User: What is the target?

Expert: A SUF system NifU family Fe-S cluster assembly protein from the Microgenomates group, possibly just one domain of it.

User: The binder is a nanobody, numbered sequentially along its chain.
Target: MLDRVYKDFLLDHYRNPRNNGHLKKKTHSASLYNAMCGDRIHLEILLSDDTVQDASFTGEGCVISTASASLLTSFIKNKKISELNNLTRKSMIDLVGIEVSPGRIKCLLLPYEALKKALE
Starting nanobody: QVQLVETGGGLVQPGGSLKLSCAASGSTFLINSMGWYRQAPGKQRELVATMIGVDGTYSEDSVKGRFTISRDNAKNTVYLQMNSLKPEDTAVYYCNAADNVRGREQYWGQGTQVTVSS

Backbone model:
Amino acid sequence: MLDRVYKDFLLDHYRNPRNNGHLKKKTHSASLYNAMCGDRIHLEILLSDDTVQDASFTGEGCVISTASASLLTSFIKNKKISELNNLTRKSMIDLVGIEVSPGRIKCLLLPYEALKKALE
Amino acid sequence: QVQLVETGGGLVQPGGSLKLSCAASGSTFLINSMGWYRQAPGKQRELVATMIGVDGTYSEDSVKGRFTISRDNAKNTVYLQMNSLKPEDTAVYYCNAADNVRGREQYWGQGTQVTVSS
Repeated sequence: MLDRVYKDFLLDHYRNPRNNGHLKKKTHSASLYNAMCGDRIHLEILLSDDTVQDASFTGEGCVISTASASLLTSFIKNKKISELNNLTRKSMIDLVGIEVSPGRIKCLLLPYEALKKALE
Repeated sequence: QVQLVETGGGLVQPGGSLKLSCAASGSTFLINSMGWYRQAPGKQRELVATMIGVDGTYSEDSVKGRFTISRDNAKNTVYLQMNSLKPEDTAVYYCNAADNVRGREQYWGQGTQVTVSS
């Protein structure tokens, strides 16, 4: 029951990605390209008073990378930078909430790596 | 290690309302779902309603339109507003928090009794 409910939630983030577009104001951004799967992402963040005020992404990607970007950009809104520094690769896998094959892990992590690069 | 504390249960007449609260403490940062199960005497524990991920919700069909789940992230608290209560809603209501990737790490409250009777 809960597994199916969570899969439907994930598919909704793929089909109706949140925060897909560009910010009117941004303070940080990064672009990454994954040559292994052909996915690309551009991530934008508005950080003010050590808090994420807004986030967005654009790019070309599979179900996993698109849903991951939608989930991550939604998750980080209103988080302090100190909370973001606690995010790990494991945290990102947990945020997406399904098991993926080893070959799909890089697609899942692409938005997380873009976030790390944007905040360096 | 997540600890969950439920409040808000009680005795109510049919058609009445109750609001359940569940406060989470401990290592709550990566919990992917938090919500409510219930168990009536002689029945299996069943999912009632839950918050899922950053913005998802689920409610079972028998409570849709009557129960509303909500969350206050600043307090790590989830609420279940129960309206138009029926005798068949009588059960112990348990708060549950889960890490969905691990699927295997679930945390449970002690339960709060809801009784709907004339």
Where is the site?

Expert: Mainly on the target's helices around V5, Y6, F9, F75 and D94, with neighbouring loops. Every structure and outcome here is computed, not measured. Each round mutates the incumbent, the best design so far.

User: The first round is Y58R, in CDR2, where the tyrosine rests on target V5. Is the variant predicted to be a poorer binder?

Expert: Yes, poorer, with no reliable placement. A flexible, charged chain probably covers valine less well than a ring does.

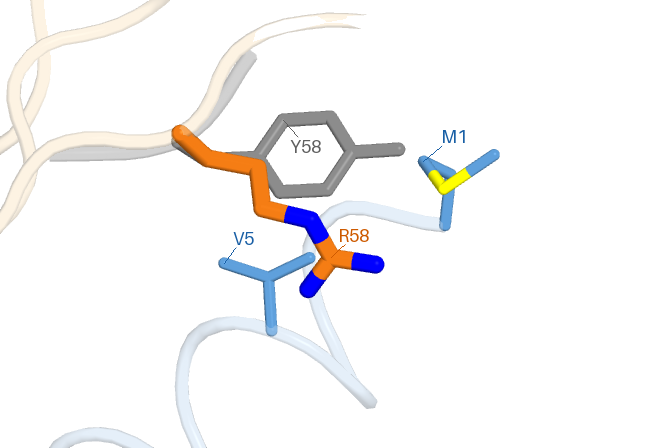
Y58R near target M1 and V5, with the old side chain gray, the new one orange and target residues blue. The close-ups each come from a single predicted structure, whose polar contacts are dashed; a bond that most other predictions lack is treated as absent in the text.

User: R102, in CDR3, sits near the target's similarly charged K90. With R102L, is predicted binding stronger or weaker?

Expert: Neither; it is comparable, so the incumbent stays. Leucine lies against target E99, and binder F29 and V101 add contacts. Apparently that charge pairing costs little.

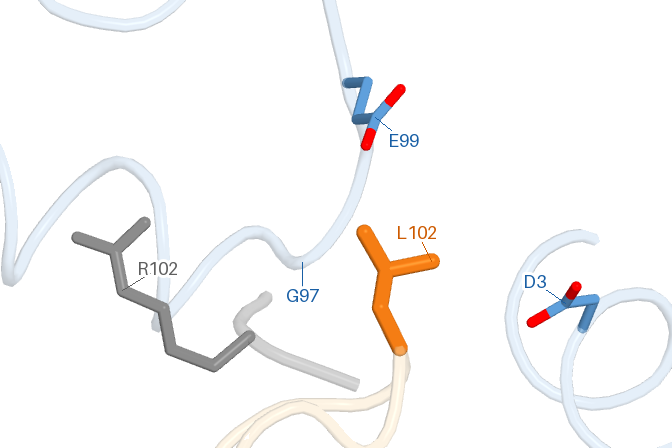
R102L near target D3, G97 and E99.

User: If Y58K replaces the ring on target V5, does modelled binding go down?

Expert: Yes, it drops, and the pose is uncertain. Like arginine, lysine lacks the flat face that seems to suit this spot.

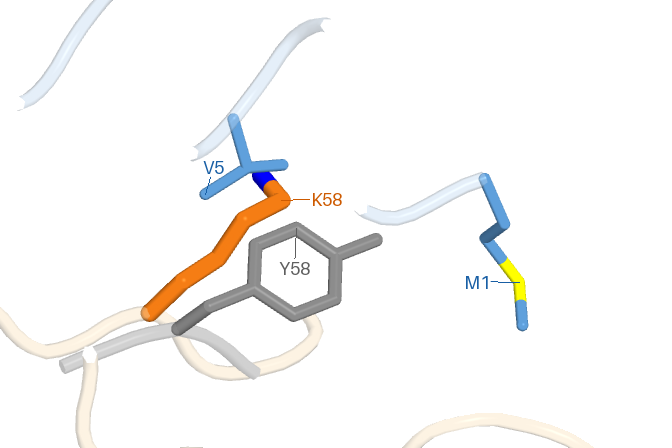
Y58K near target M1 and V5.

User: L30, in CDR1, grazes target D94. Is L30E expected to bind more poorly?

Expert: Yes, and no dependable complex emerges. Glutamate beside aspartate plausibly brings repulsion.

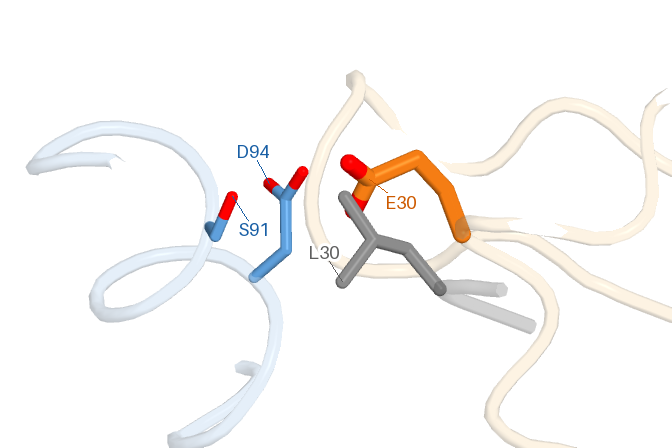
L30E near target S91 and D94.

User: N32, in CDR1, touches target Y6 and hydrogen-bonds to the backbone of D94. Is N32E predicted to be stronger or weaker?

Expert: Weaker, without a trustworthy pose. Glutamate cannot donate a hydrogen bond as the amide can, and probably adds unwelcome charge near D94.

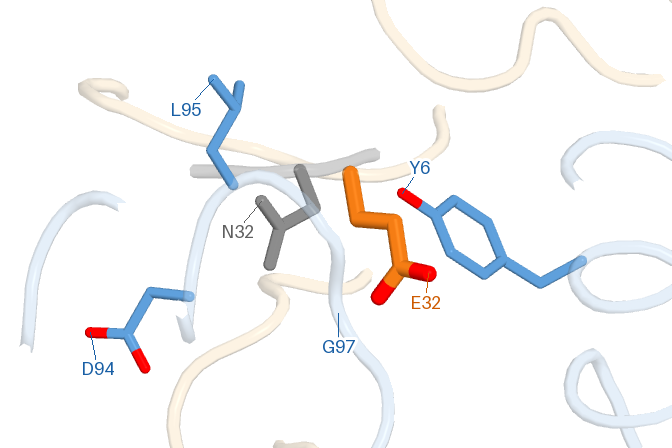
N32E near target Y6, D94 and L95.

User: I52, in CDR2, nestles against target V5, Y6 and F9. Does I52R lower predicted binding?

Expert: Yes, it falls, and the placement is unreliable. Burying a charge in this hydrophobic patch is likely costly.

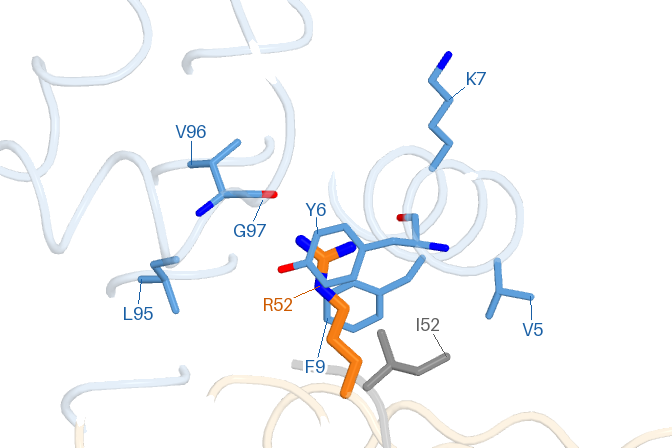
I52R near target V5, Y6 and F9.

User: S33, in CDR1, just brushes target L2. Is S33I a poorer binder in the predictions?

Expert: No, a better one, and it becomes the incumbent. Isoleucine reaches target L2 and Y6, probably covering nonpolar surface that serine leaves open.

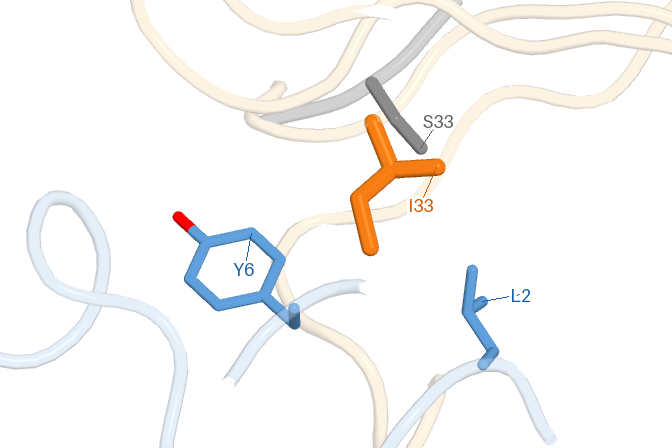
S33I near target L2 and Y6.

User: D55, in CDR2, hydrogen-bonds to target H13 and forms a salt bridge with R18. Would you expect D55S to be stronger or weaker?

Expert: Much weaker in the prediction, with no settled pose. Serine is short and neutral, so it presumably cannot replace those interactions.

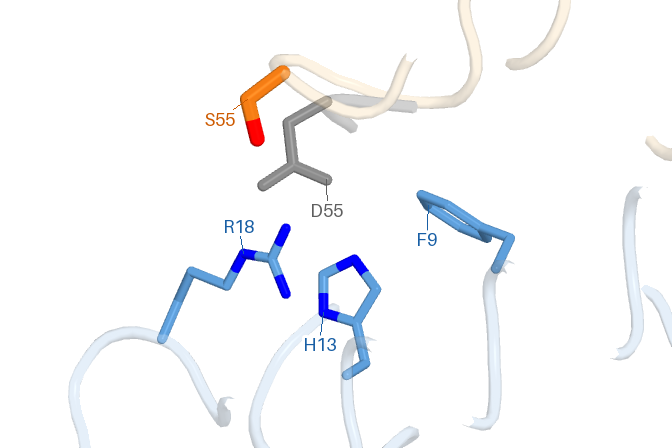
D55S near target F9, H13 and R18.

User: And if D55H replaces that partner of target H13 and R18, does computed binding go down?

Expert: Yes, sharply, and again the pose is doubtful. Histidine can hydrogen-bond, which suggests that the carboxylate's charge and shape are what matter.

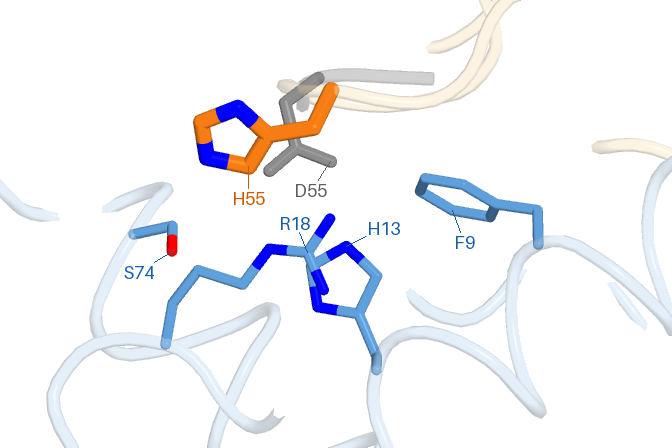
D55H near target H13 and R18.

User: Back to the tyrosine on target V5: is Y58L predicted to bind more poorly?

Expert: Yes, far more poorly, with no credible placement. Since an uncharged, greasy side chain also loses, hydrophobicity alone seems insufficient.

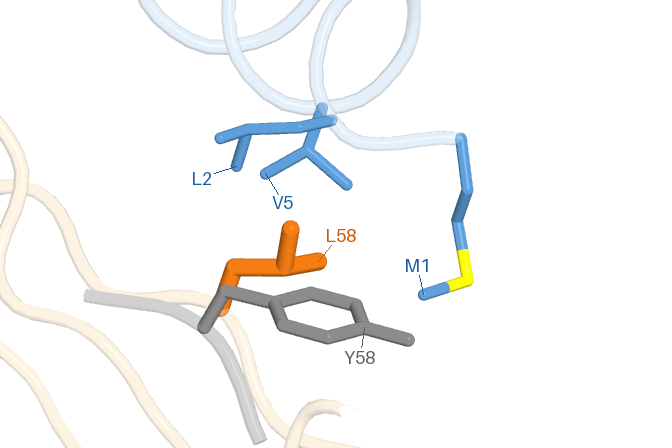
Y58L near target M1, L2 and V5.

User: G56, in CDR2, makes glancing contact with target F9. Is G56N modelled as stronger or weaker?

Expert: Weaker, and its pose is unresolved. The loop may need glycine's flexibility or small size, though the contacts don't settle this.

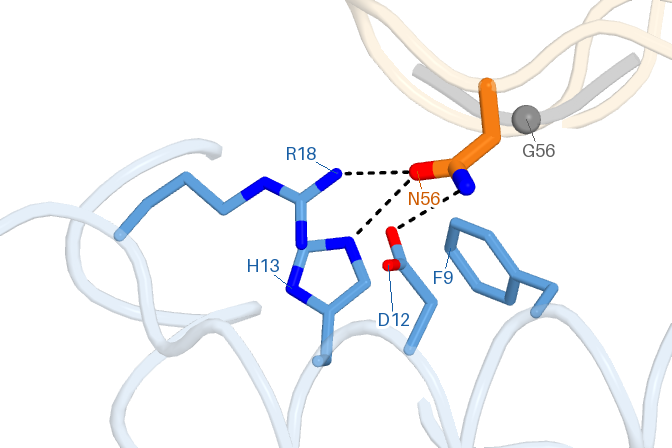
G56N near target F9, D12 and H13.

User: If I introduce I52L, where isoleucine meets target V5, Y6 and F9, does predicted binding go down?

Expert: No, it goes up, and this becomes the incumbent, retaining I33. Leucine touches the same residues, so the contacts don't explain the gain; its different branching may fit better.

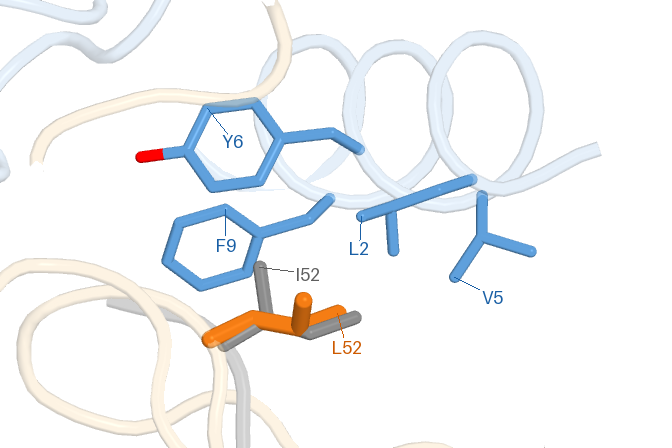
I52L near target V5, Y6 and F9.

User: L30 now leans on target S91. Is L30I expected to be a poorer binder?

Expert: No, better, so it joins I33 and L52 in the incumbent. Isoleucine meets target S91 and D94. Elsewhere in the binder, N32 gains packing on target Y6, L52 loses it, and D99 no longer sits near the like charge of target D94. A snugger CDR1 may be responsible.

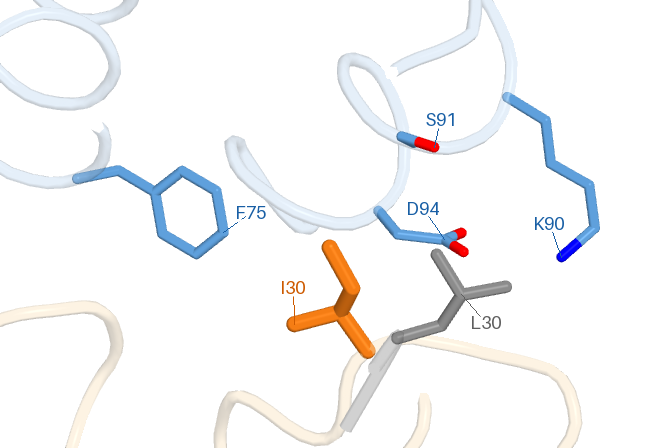
L30I near target S91 and D94.

User: L52 now contacts target V5 and F9. With the reversion L52I, is predicted binding stronger or weaker?

Expert: Weaker. Isoleucine regains target Y6, and binder I30 and N100 add hydrogen bonds to the target, but binder N32 loses its hydrogen bond to Y6. Leucine's shape again seems preferable, despite touching less.

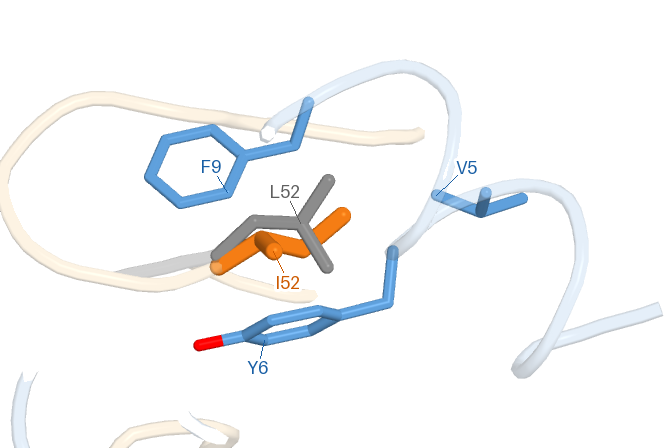
L52I near target V5, Y6 and F9.

User: Y58 still rests on target V5. Does Y58R lower modelled binding in this incumbent?

Expert: Yes, steeply, leaving no reliable pose. The gains elsewhere apparently cannot make up for the missing ring.

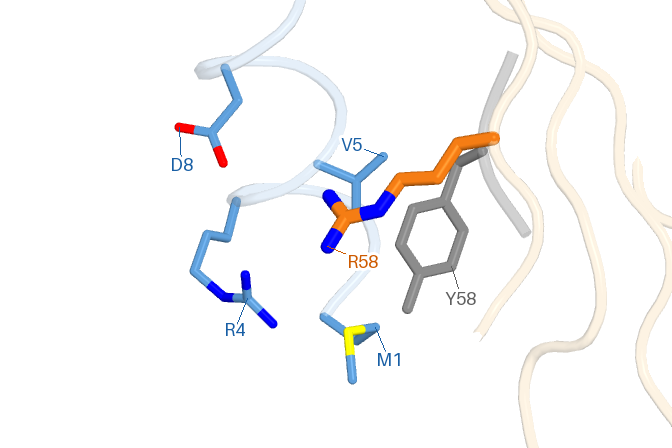
Y58R near target R4, V5 and D8.

User: Is Y58Q, putting a neutral amide in place of the ring on target V5, a poorer binder by prediction?

Expert: Yes, far poorer. Glutamine only skims V5. Binder N73 gains a backbone hydrogen bond to target K79, but binder N32 loses its bond to Y6 and V101 leaves target I93. The ring may help seat the whole nanobody.

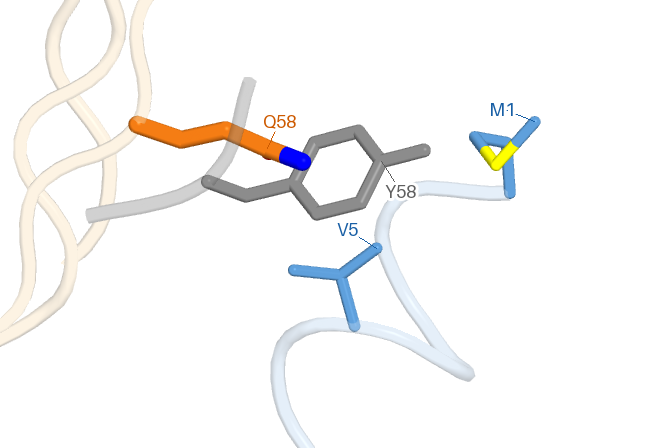
Y58Q near target M1 and V5.

User: N100, in CDR3, lightly touches target D3, Y6, G97 and E99. Is N100D expected to be stronger or weaker?

Expert: Weaker. Aspartate settles against target G97, while binder V101 trades target I93 and G97 for L2, and binder N32 loses its hydrogen bond to Y6. Negative charge near D3 and E99 plausibly displaces the loop.

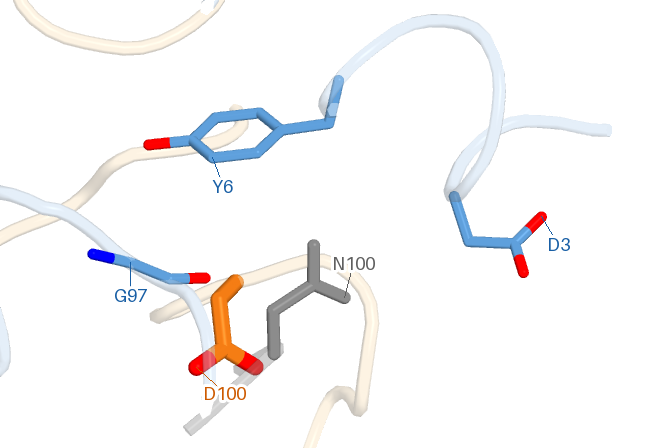
N100D near target D3, Y6 and G97.

User: V54, in CDR2, sits against target F75. Does V54T bring predicted binding down?

Expert: Yes, it drops. Threonine touches target S74 and F75, while binder N32 loses packing on Y6 and bonds to the backbone of target L95. The shapes are similar, so a hydroxyl in this largely nonpolar spot is the likely cost.

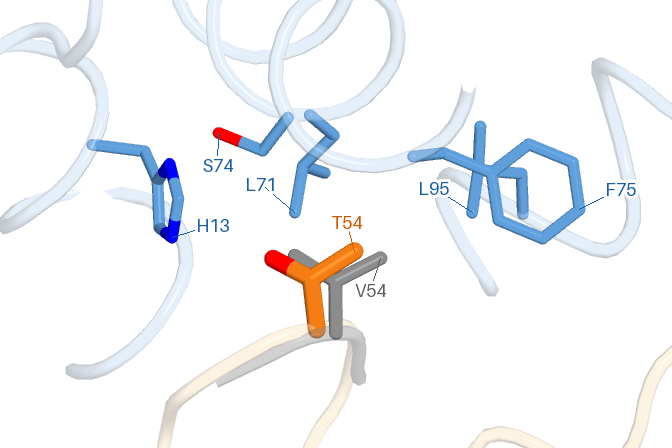
V54T near target L71, S74 and F75.

User: G53, in CDR2, is in faint contact with target Y6 and F9. Is G53A modelled as a poorer binder?

Expert: Yes, poorer. The methyl meets F9, and binder L52 shifts from target V5 to Y6. Even this small addition may crowd the loop.

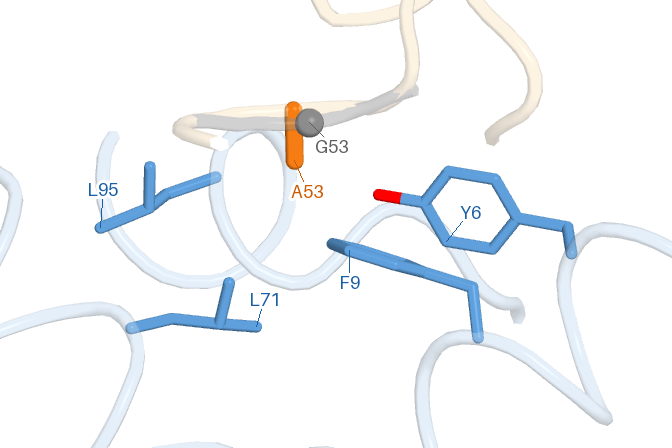
G53A near target Y6, F9 and L95.

User: Which design is best overall?

Expert: The one carrying S33I, I52L and L30I. It is predicted to bind far better than the start, with a confidently modelled interface.
Final nanobody: QVQLVETGGGLVQPGGSLKLSCAASGSTFIINIMGWYRQAPGKQRELVATMLGVDGTYSEDSVKGRFTISRDNAKNTVYLQMNSLKPEDTAVYYCNAADNVRGREQYWGQGTQVTVSS

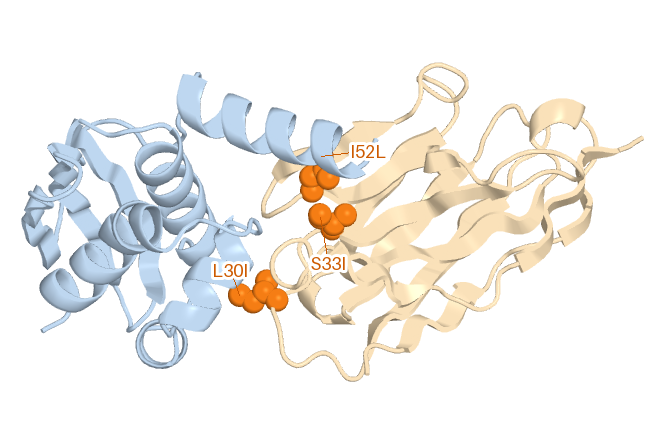
The final complex, with the target pale blue, the binder pale orange and side chains that differ from the start as orange spheres.

User: What does this target want from a binder?

Expert: The predictions favor well-fitted nonpolar side chains: isoleucine at binder position 33 against target L2 and Y6, leucine at 52 against V5 and F9, isoleucine at 30 beside S91 and D94, and valine at 54 against F75. The largest predicted losses come from replacing binder Y58, whose ring covers target V5, or D55, whose carboxylate engages target H13 and R18. Binder N32 supplies an amide for hydrogen bonds to target Y6 and the D94 backbone.

In CDR3, V101 lies against target I93, G97 and I98, and R104 pairs with target D3. R102 ends up paired with target D94, although leucine there is comparable in the starting design.

The predictions disfavor acids at binder positions 30, 32 and 100, near the target's own acids, positive charge at 52 or 58, a hydroxyl at 54, and the side chains tried in place of glycines 53 and 56.